# Antibody recognition of an AlpA family regulatory protein

A tryptophan on a helix offered the site its most distinctive feature, a broad aromatic face for a binder to rest against. It belonged to an AlpA family phage regulatory protein from Pseudomonadota, and the binder was an antibody Fv. All structures and binding outcomes here were computed predictions, and none was measured in an assay.

Target sequence: MPFHLPPPTNLDTLPNGCLIPVRDVARYTGIAIPTIWRWSASGRFPRAIRIGSRCTRWRIHEVRAWISDPTGWGTPHATEDSQ

Starting Fv: VH: QVQLQQSDAELVKPGASVKISCKASGYTFTSKGMHWVKQKPEQGLEWIGYIHPGKGIIKYNEKFKGKATLTADKSSSTAYMQLNSLTSEDSAVYFCKMGILGYWGQGTTLTVSS VL: DIVMTQSQKFMSTSLGNRVSVTCKASQNIQKLLAWFQQKPGQSPKTLIYSASYRASGVPDRFTGSGSGTDFTLTINNVQSEDLAEYFCQQYIDAPYTFGGGTKLEIK

Folding the sequences together gives this model.
């Protein structure tokens, strides 16, 4: 258990073109890392980008879009209240 | 700069319907859902639902199904909420808001009075 | 429905003091919690998202903390313009419910 916590990265200042790792995604969004993987795979969260064989990142502009309106992800072209 | 301009306050009789508008500017209207929230004094805030103009998605809080109807006009960047069969319980301030975490409109006061 | 509880409806403080507004969720919402400020006669304004991230233009004296079910908004060095009602909202699952609000008065 770390006795001192590193200061949080100010993710709000990063350019829209930046790619961020899963730990920064978790800090920025507030969802746990296992949830990020599960929701990214199921379409409830932005898709991960594979960079080479061992590096996975997210586009920060997509993460920001999700943060501002998470309800816009997961069911594209579907009407929730189709009744 | 993002701005949500809502229609003026309404005074209506029970049983009537009202249509509240929310005109958006300063962002791409089709890129985010427009959410609606009810505020009554002493009862706090209730989420009514959202309409996503770009994705064509509409979702209602079950408590407001049949009471509220959400629509959007892309050409005017305006979202609408129609409230039907009004009673005194519908008297409140109604807000639109851009996305779940975005800007709020100024509010539209609805008074239902006999 | 996820019930959001703000146990203190009213709080009173003096300029320069530190106050904490609490919010409790009826089930785990991870950190998908926002804090809003509503000044008298105005519409709400987003202060904090993801439990701890300040929205653009929000002063550093506002900080958010917590995860799971227990969340806190802390206002350091309270200013006269902080006279407002403060609401939490969960956004993990619809309906996206709000806490009952906490009115902060400054004496």
């Amino acid at each position: 258990m770390p006795f001192h916590l590193p200061p949080p990265t100010n993710l709000d200042t990063l350019p829209n073109g930046c790619l961020i790792p899963v730990r920064d995604v978790a800090r920025y969004t507030g969802i746990a890392i296992p949830t990020i993987w599960r929701w990214s795979a199921s379409g409830r969260f932005p898709r991960a980008i594979r960079i080479g064989s061992r590096c996975t990142r997210w586009r920060i502009h997509e993460v920001r879009a999700w943060i501002s309106d998470p309800t816009g992800w997961g069911t594209p072209h579907a009407t929730e209240d189709s009744q | 700069q993002v701005q949500l301009q809502q229609s003026d306050a309404e005074l209506v009789k029970p049983g009537a319907s009202v249509k509240i508008s929310c005109k958006a500017s300063g962002y791409t209207f089709t890129s985010k859902g427009m959410h609606w929230v009810k505020q009554k004094p002493e009862q706090g805030l209730e989420w009514i639902g959202y309409i996503h103009p770009g994705k064509g998605i509409i979702k209602y809080n079950e408590k407001f199904k049949g009471k509220a109807t959400l629509t959007a006009d892309k050409s005017s960047s305006t979202a609408y909420m129609q409230l039907n069969s009004l009673t005194s319980e519908d008297s409140a301030v109604y807000f639109c808001k851009m996305g779940i975490l975005g800007y709020w409109g100024q509010g539209t006061t609805l008074t239902v009075s006999s | 429905d996820i019930v959001m509880t703000q146990s203190q409806k009213f709080m009173s403080t003096s300029l320069g003091n530190r106050v904490s507004v609490t919010c409790k969720a009826s089930q785990n919402i991870q950190k998908l919690l926002a804090w809003f400020q509503q000044k008298p006669g105005q519409s709400p304004k987003t202060l904090i998202y993801s439990a701890s991230y300040r929205a653009s233009g929000v002063p550093d004296r506002f900080t958010g903390s917590g995860s799971g079910t227990d969340f806190t908004l802390t206002i350091n060095n309270v200013q006269s313009e902080d006279l407002a009602e403060y609401f939490c909202q969960q956004y993990i699952d619809a309906p996206y419910t709000f806490g009952g609000g906490t009115k902060l008065e400054i004496k």

The prefixes H: and L: mark the antibody's heavy and light chains, each numbered sequentially, and unprefixed residues belong to the target. At the start, the light chain covered the region around Y28, I31 and W39, while the heavy chain met the stretch from I67 to G72. Each candidate was built on the running best and compared with it.

## 1. L:Y53V

L:Y53, in CDR-L2, lay against R27 and Y28. With valine in its place, the binder was predicted to hold the target about as tightly as the starting design, which remained the running best.

Valine made no steady contact, and L:Y49 lost its hydrogen bond to D12, while L:I92 gained contact with W39. The tyrosine apparently contributed little that could not be offset.

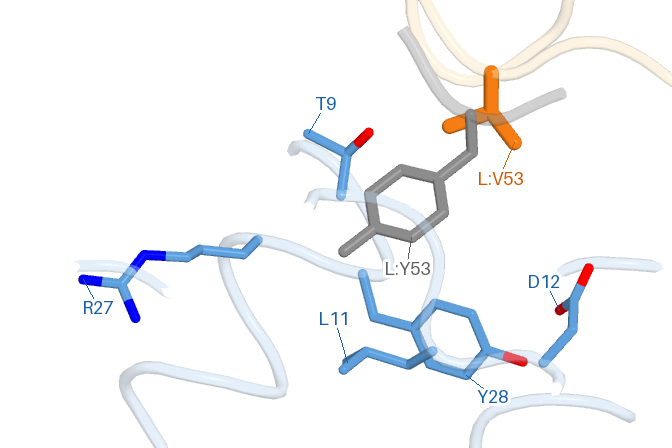
L:Y53V near R27 and Y28, with the old side chain gray, the new one orange and target residues blue. Here and below, any dashes link polar atoms that lie close in one sampled model; the description keeps to bonds found in a majority of the models.

## 2. H:K59R + L:L32Y + L:Y96L

H:K59 grazed D81, L:L32 in CDR-L1 nestled among I31, W39 and W66, and L:Y96 in CDR-L3 rested on T71. Carrying these replacements, the binder formed a far weaker predicted interaction, and the candidate was dropped.

The complex could not be modelled with confidence. Tyrosine may have been too bulky for the leucine's hydrophobic niche, but either of the other replacements could have been responsible.

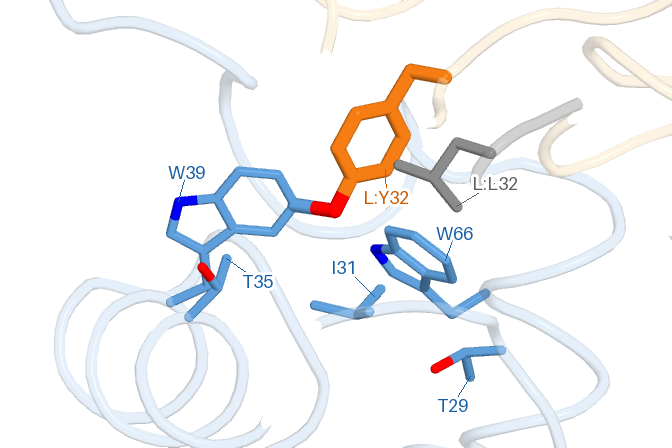
L:L32Y beside I31, W39 and W66.

## 3. L:Y53F

This replacement removed only the hydroxyl from the ring that touched R27 and Y28. The predicted consequence was strengthened binding, and the candidate became the running best.

L:F53 lay against P8 and Y28, and L:Q30 added nonpolar contact with T35. L:I92 reached W39, as it had in the valine candidate. A plain aromatic ring probably suited the proline and tyrosine surfaces, which valine was too short to reach.

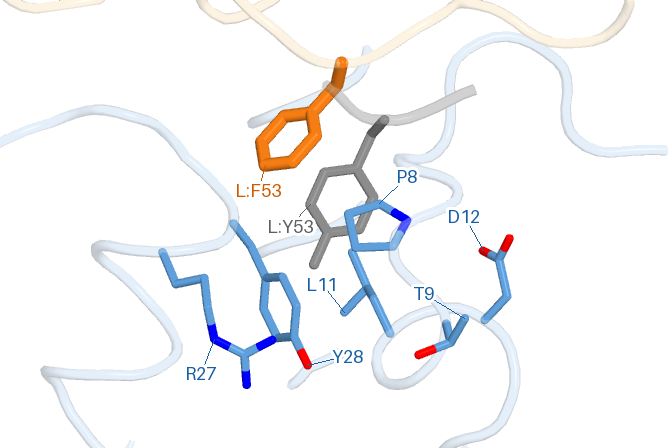
L:Y53F among P8, R27 and Y28.

## 4. H:I100L + H:L101T + L:I92F + L:A94L

In CDR-H3, H:I100 touched P70 and T71, and H:L101 brushed I67. In CDR-L3, L:I92 met W39 and hydrogen-bonded to R44 through its backbone, while L:A94 had no steady partner. This candidate was predicted to bind more tightly, and all four replacements were carried forward.

The pose shifted. H:L100 touched P70 and formed a backbone-to-backbone hydrogen bond with S68, and L:F92 kept both partners. H:T101 made only glancing contact and L:L94 none that lasted. H:Y50 gained hydrogen bonds to D69 and the G72 backbone, losing one to the T71 backbone. Better seating of the heavy chain or an aromatic partner for W39 may have helped, though no replacement was isolated.

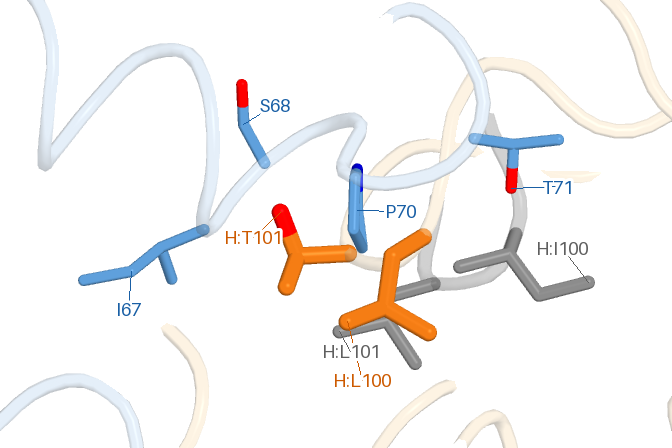
H:I100L and H:L101T beside I67, S68, P70 and T71.

## 5. H:L100G

H:L100 met P70 with its side chain and S68 with its backbone. Carrying glycine there, the binder formed a predicted interaction that roughly matched the running best, and leucine stayed.

The P70 contact vanished, but the S68 bond survived and L:Q30 gained contact with I31. The main chain seemed to matter more here than the side chain.

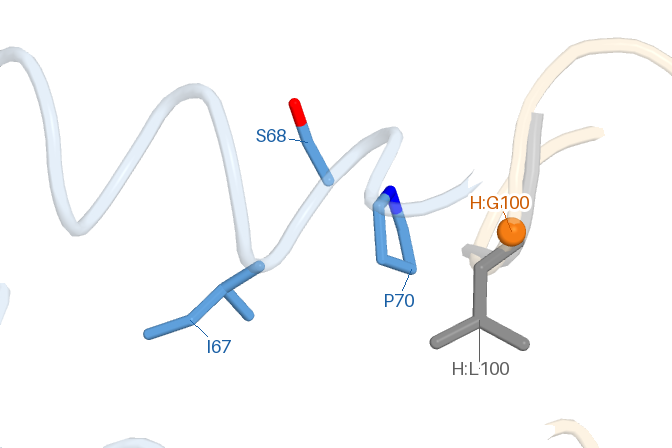
H:L100G beside S68 and P70.

## 6. L:K31R + L:S52A + L:F92L

L:K31 lay against G30 and shared a backbone hydrogen bond with it, L:S52 had no steady contact, and L:F92 engaged W39 and R44. The computed consequence was preserved binding, leaving the running best unchanged.

L:R31 added hydrogen bonds to the backbones of A26 and R27, L:A52 remained free, and L:L92 kept both partners. Elsewhere L:L32 lost W66 and H:K59 lost its bond to the W73 backbone. Gains and losses may have cancelled.

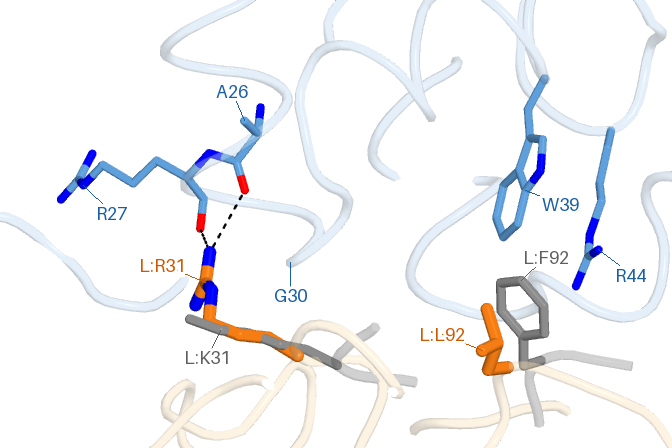
L:K31R and L:F92L with A26, R27, G30, W39 and R44.

## 7. H:G33N + H:Y50F + H:H52Y + L:S50G

H:G33 bonded to D69 through its backbone. H:Y50, in CDR-H2, covered D69, T71 and G72 and hydrogen-bonded to D69 and the G72 backbone, while H:H52 skimmed the same loop. L:S50 bonded to the T29 backbone. The candidate was predicted to bind far more loosely and was set aside.

In a shifted pose, H:N33 bonded to D69 and T71, but H:F50 retained only T71, H:Y52 had no steady partner and L:G50 merely brushed T29. H:K55 and H:I57 both lost G72. Removing the tyrosine and serine hydroxyls plausibly cost more than asparagine returned, although the effects could not be separated.

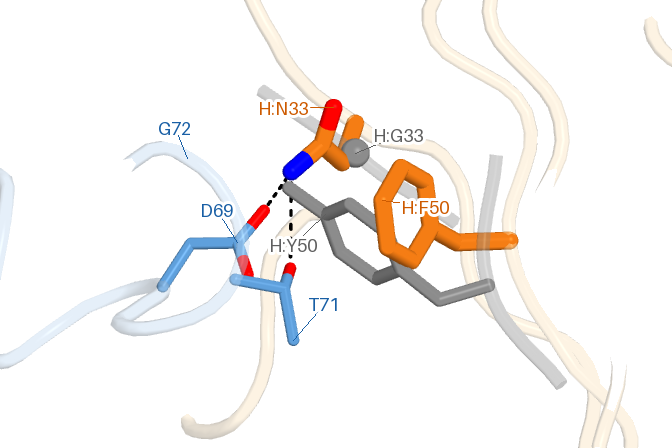
H:Y50F and H:G33N beside D69, T71 and G72.

## 8. H:L100P

Proline replaced the leucine that touched P70 and paired its backbone with that of S68. The resulting interaction was modelled as weaker than that of the running best, and leucine was retained.

H:P100 lay against D69 and P70, but the S68 bond disappeared, as did the hold of H:Y50 on D69. Proline lacks an amide hydrogen and restricts the backbone. Since glycine had been tolerated, the penalty probably came from this main-chain change.

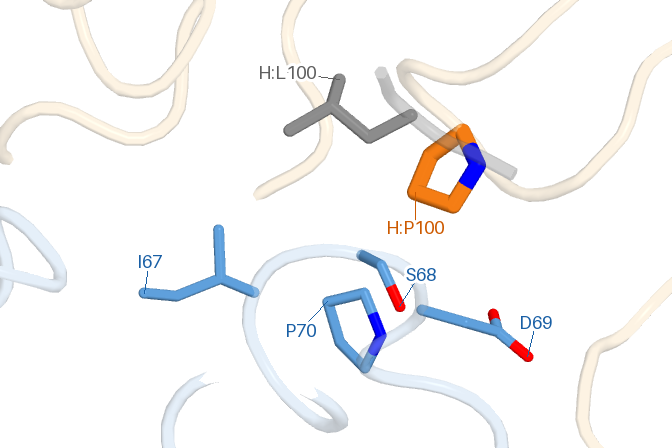
H:L100P beside S68, D69 and P70.

## 9. H:H35N + L:K31R + L:S52A

H:H35, in CDR-H1, touched T71, L:K31 engaged G30, and L:S52 had no steady partner. The predicted consequence was strengthened binding, and this candidate became the running best.

H:N35 made no steady contact. L:R31 kept G30, bonded to the R27 backbone and lay along L5 and P8. L:A52 and L:F53 also closed on P8, L:F53 reached T9, and H:T101 gained a backbone bond with S68. Gathering up the target's N-terminal segment may have helped. However, the same light-chain pair had brought no net gain alongside L:F92L in candidate 6, so the benefit could not be assigned to that pair alone.

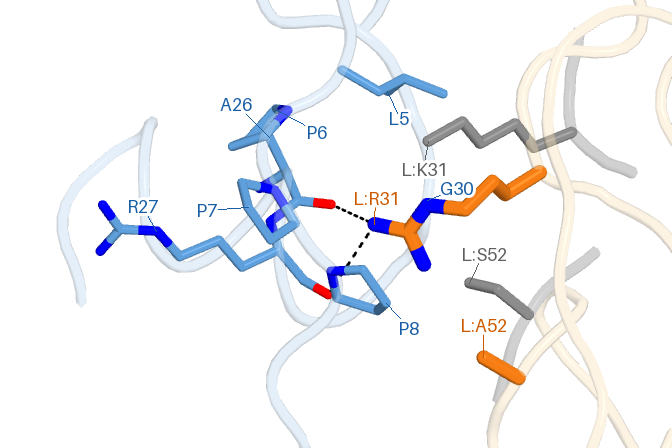
L:K31R and L:S52A with L5, P8, R27 and G30.

## 10. L:Q30S

L:Q30, in CDR-L1, hydrogen-bonded to T35 and the A32 backbone. With serine there, the binder was expected to hold the target more loosely, and glutamine stayed.

Serine only grazed G30 and A32. L:R31 and L:A52 lost P8, and L:F53 lost T9. Glutamine's longer reach probably provided an anchor that also steadied its neighbours.

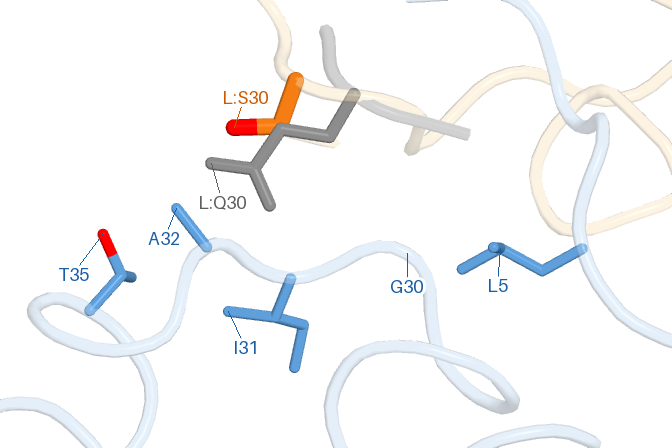
L:Q30S near G30, A32 and T35.

## 11. H:I57T + H:I58K + L:R31Y

H:I57 rested on G72 and P76, H:I58 had no steady contact, and L:R31 engaged L5, P8, R27 and G30. Carrying these replacements, the binder formed a weaker predicted interaction, and none was kept.

H:T57 and H:K58 only brushed T75 and D81, respectively. L:Y31 touched H4, L5 and G30 but lost P8 and the R27 bond. The decline could have arisen on either chain, from lost nonpolar cover or the missing guanidinium group.

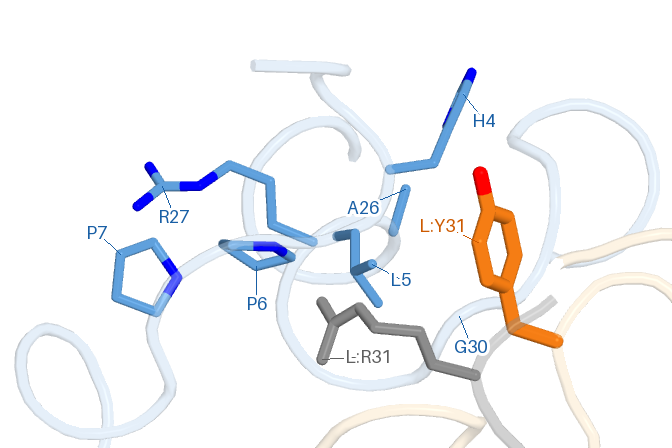
L:R31Y near H4, L5, R27 and G30.

## 12. H:G56N

H:G56, in CDR-H2, made only marginal contact with P76. The computed consequence of asparagine was essentially preserved binding, and the running best stood.

Asparagine was equally peripheral, which suggested that this position had little part in recognition.

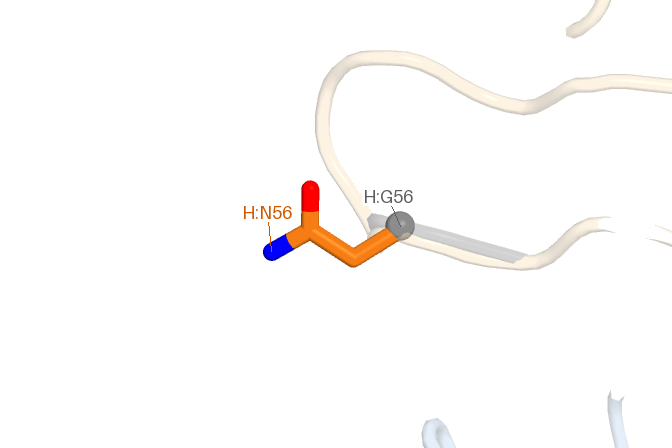
H:G56N, with no target residue close enough to be drawn.

## 13. L:R31I + L:A52S + L:D93S

L:R31 spanned L5, P8, R27 and G30, L:A52 touched P8, and L:D93 formed a salt bridge with R44. This candidate was predicted to bind far more loosely and was discarded.

L:I31 lay against T29, G30 and I31 without the arginine's hydrogen bonds. L:S52 lost P8, and L:S93 exchanged the salt bridge for contact with A78. L:Q30, L:S50 and H:T101 also lost hydrogen bonds. Removing charged anchors from separate loops probably loosened the wider interface.

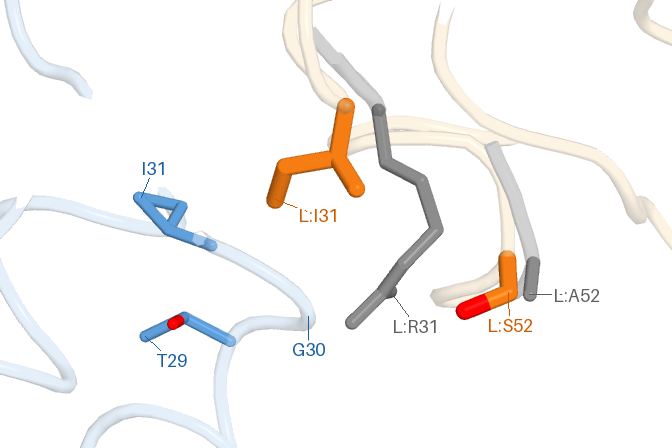
L:R31I and L:A52S near T29, G30 and I31, with the old binder laid onto the new pose.

## 14. H:Y50R + H:T101N + L:F53L + L:F92L

H:Y50 held D69, T71 and G72, and H:T101 bonded to the S68 backbone. L:F53 covered P8, T9, N10 and Y28, and L:F92 engaged W39 and R44. The modelled interaction was far weaker than that of the running best, which stayed in place.

The pose shifted. H:R50 formed a salt bridge with D69 and bonded to T71, but H:G33 lost D69 and H:N101 lost the S68 bond. L:L53 kept only P8 and Y28, while L:L92 kept both partners. The new charge pair apparently could not make up for these scattered losses.

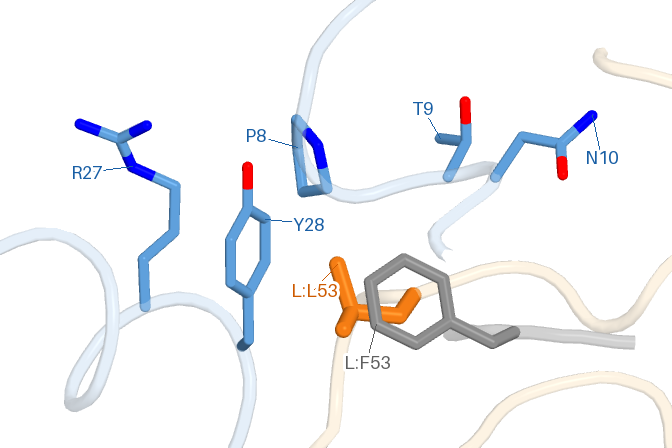
L:F53L among P8, T9, N10 and Y28.

## 15. L:R31K + L:S50L + L:F92V

L:R31 linked L5 and P8 with R27 and G30, L:S50 bonded to the T29 backbone, and L:F92 met W39 and R44. The predicted consequence was greatly weakened binding, and the replacements were dropped.

L:K31 only grazed G30, L:L50 traded the hydrogen bond for contact with T29 and W66, and L:V92 kept R44 but lost W39. L:A52 and L:F53 also lost P8. Lysine had served in earlier designs, so crowding at L:50 or the shortened side chain at L:92 probably contributed.

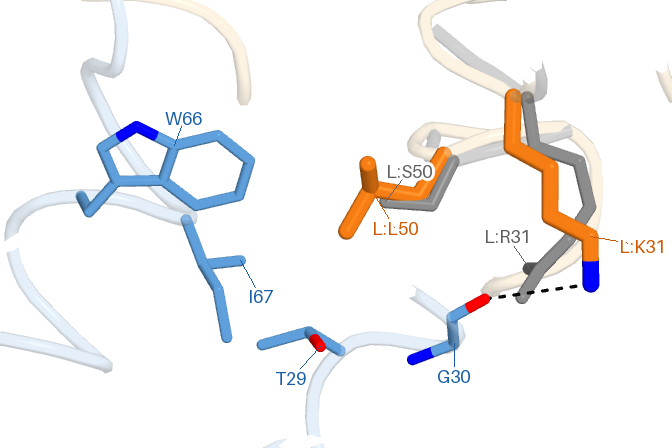
L:R31K and L:S50L near T29, G30 and W66, with the old binder laid onto the new pose.

## 16. H:K55R + H:T101S + L:Y91A

H:K55 bonded to the G72 backbone, H:T101 bonded to the S68 backbone, and L:Y91 in CDR-L3 lay against P70. The candidate was expected to bind more loosely and was not adopted.

Both heavy-chain bonds survived, and H:R55 added contact with W73. L:A91 barely reached P70, the pose shifted, and L:Q30 lost its bonds to A32 and T35. Losing the tyrosine ring was a plausible cause, though it was not tested alone.

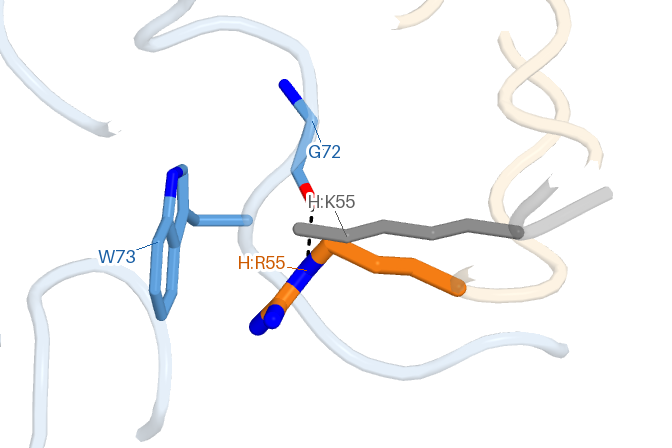
H:K55R beside G72 and W73.

## 17. H:I57L + H:L100R + L:R31L + L:Y96F

H:I57 touched G72 and P76, H:L100 engaged S68 and P70, and L:R31 met L5, P8, R27 and G30. L:Y96 both rested on T71 and hydrogen-bonded to it. Carrying these replacements, the binder formed a far weaker predicted interaction, and they were discarded.

H:L57 and H:R100 kept their partners, and the arginine added I67. L:L31 retained only nonpolar contact with G30, L:F96 lost the hydrogen bond, and H:T101 lost its bond to S68. The losses pointed toward the light-chain replacements without distinguishing between them.

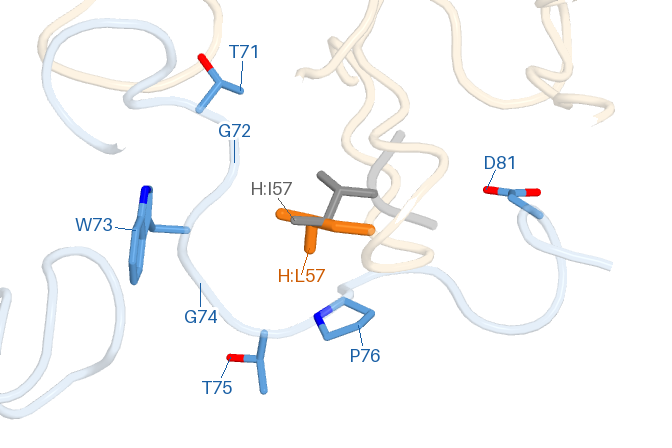
H:I57L beside G72 and P76.

## The resulting design

Candidate 9 was the overall best, carrying H:H35N + H:I100L + H:L101T + L:K31R + L:S52A + L:Y53F + L:I92F + L:A94L. It was predicted to bind far better than the starting design, with a confidently modelled interface.

Final Fv: VH: QVQLQQSDAELVKPGASVKISCKASGYTFTSKGMNWVKQKPEQGLEWIGYIHPGKGIIKYNEKFKGKATLTADKSSSTAYMQLNSLTSEDSAVYFCKMGLTGYWGQGTTLTVSS VL: DIVMTQSQKFMSTSLGNRVSVTCKASQNIQRLLAWFQQKPGQSPKTLIYSAAFRASGVPDRFTGSGSGTDFTLTINNVQSEDLAEYFCQQYFDLPYTFGGGTKLEIK

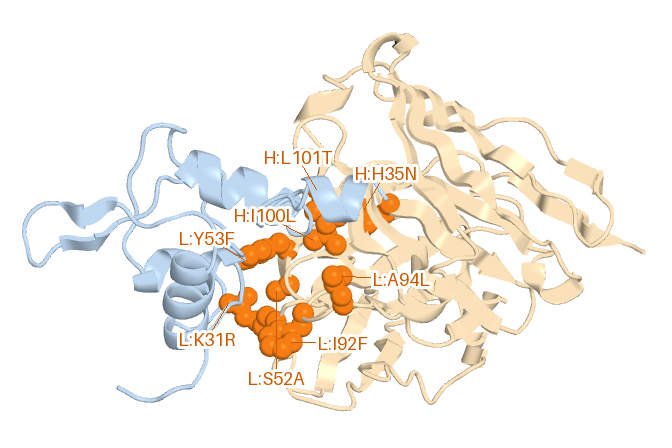
The whole final complex, with the target pale blue, the binder pale orange and side chains differing from the start as orange spheres.

## What the predictions favored

Single replacements gave the clearest guidance. The predictions favored phenylalanine at L:53 against P8 and Y28, a long hydrogen-bonding side chain at L:30 for A32 and T35, and a backbone at H:100 able to bond with S68. The leucine side chain at H:100 was dispensable, and H:56 tolerated asparagine.

Evidence from combined replacements was less certain. On the light chain it favored arginine at L:31 to reach R27 and the N-terminal segment, a small hydroxyl-bearing residue at L:50 for T29, and an acid at L:93 for R44. Leucine at L:32 and a sizeable hydrophobe at L:92 suited W39. The loop from D69 to P76 was best served by tyrosines at H:50, L:91 and L:96, a nonpolar residue at H:57, and glycine at H:33 offering its backbone to D69.

The predictions argued against proline at H:100 and serine at L:30 and, more tentatively, against added bulk at L:32 or L:50. They also disfavored combinations that gave up hydrogen bonds to the target's exposed backbone, even when new contacts formed in exchange.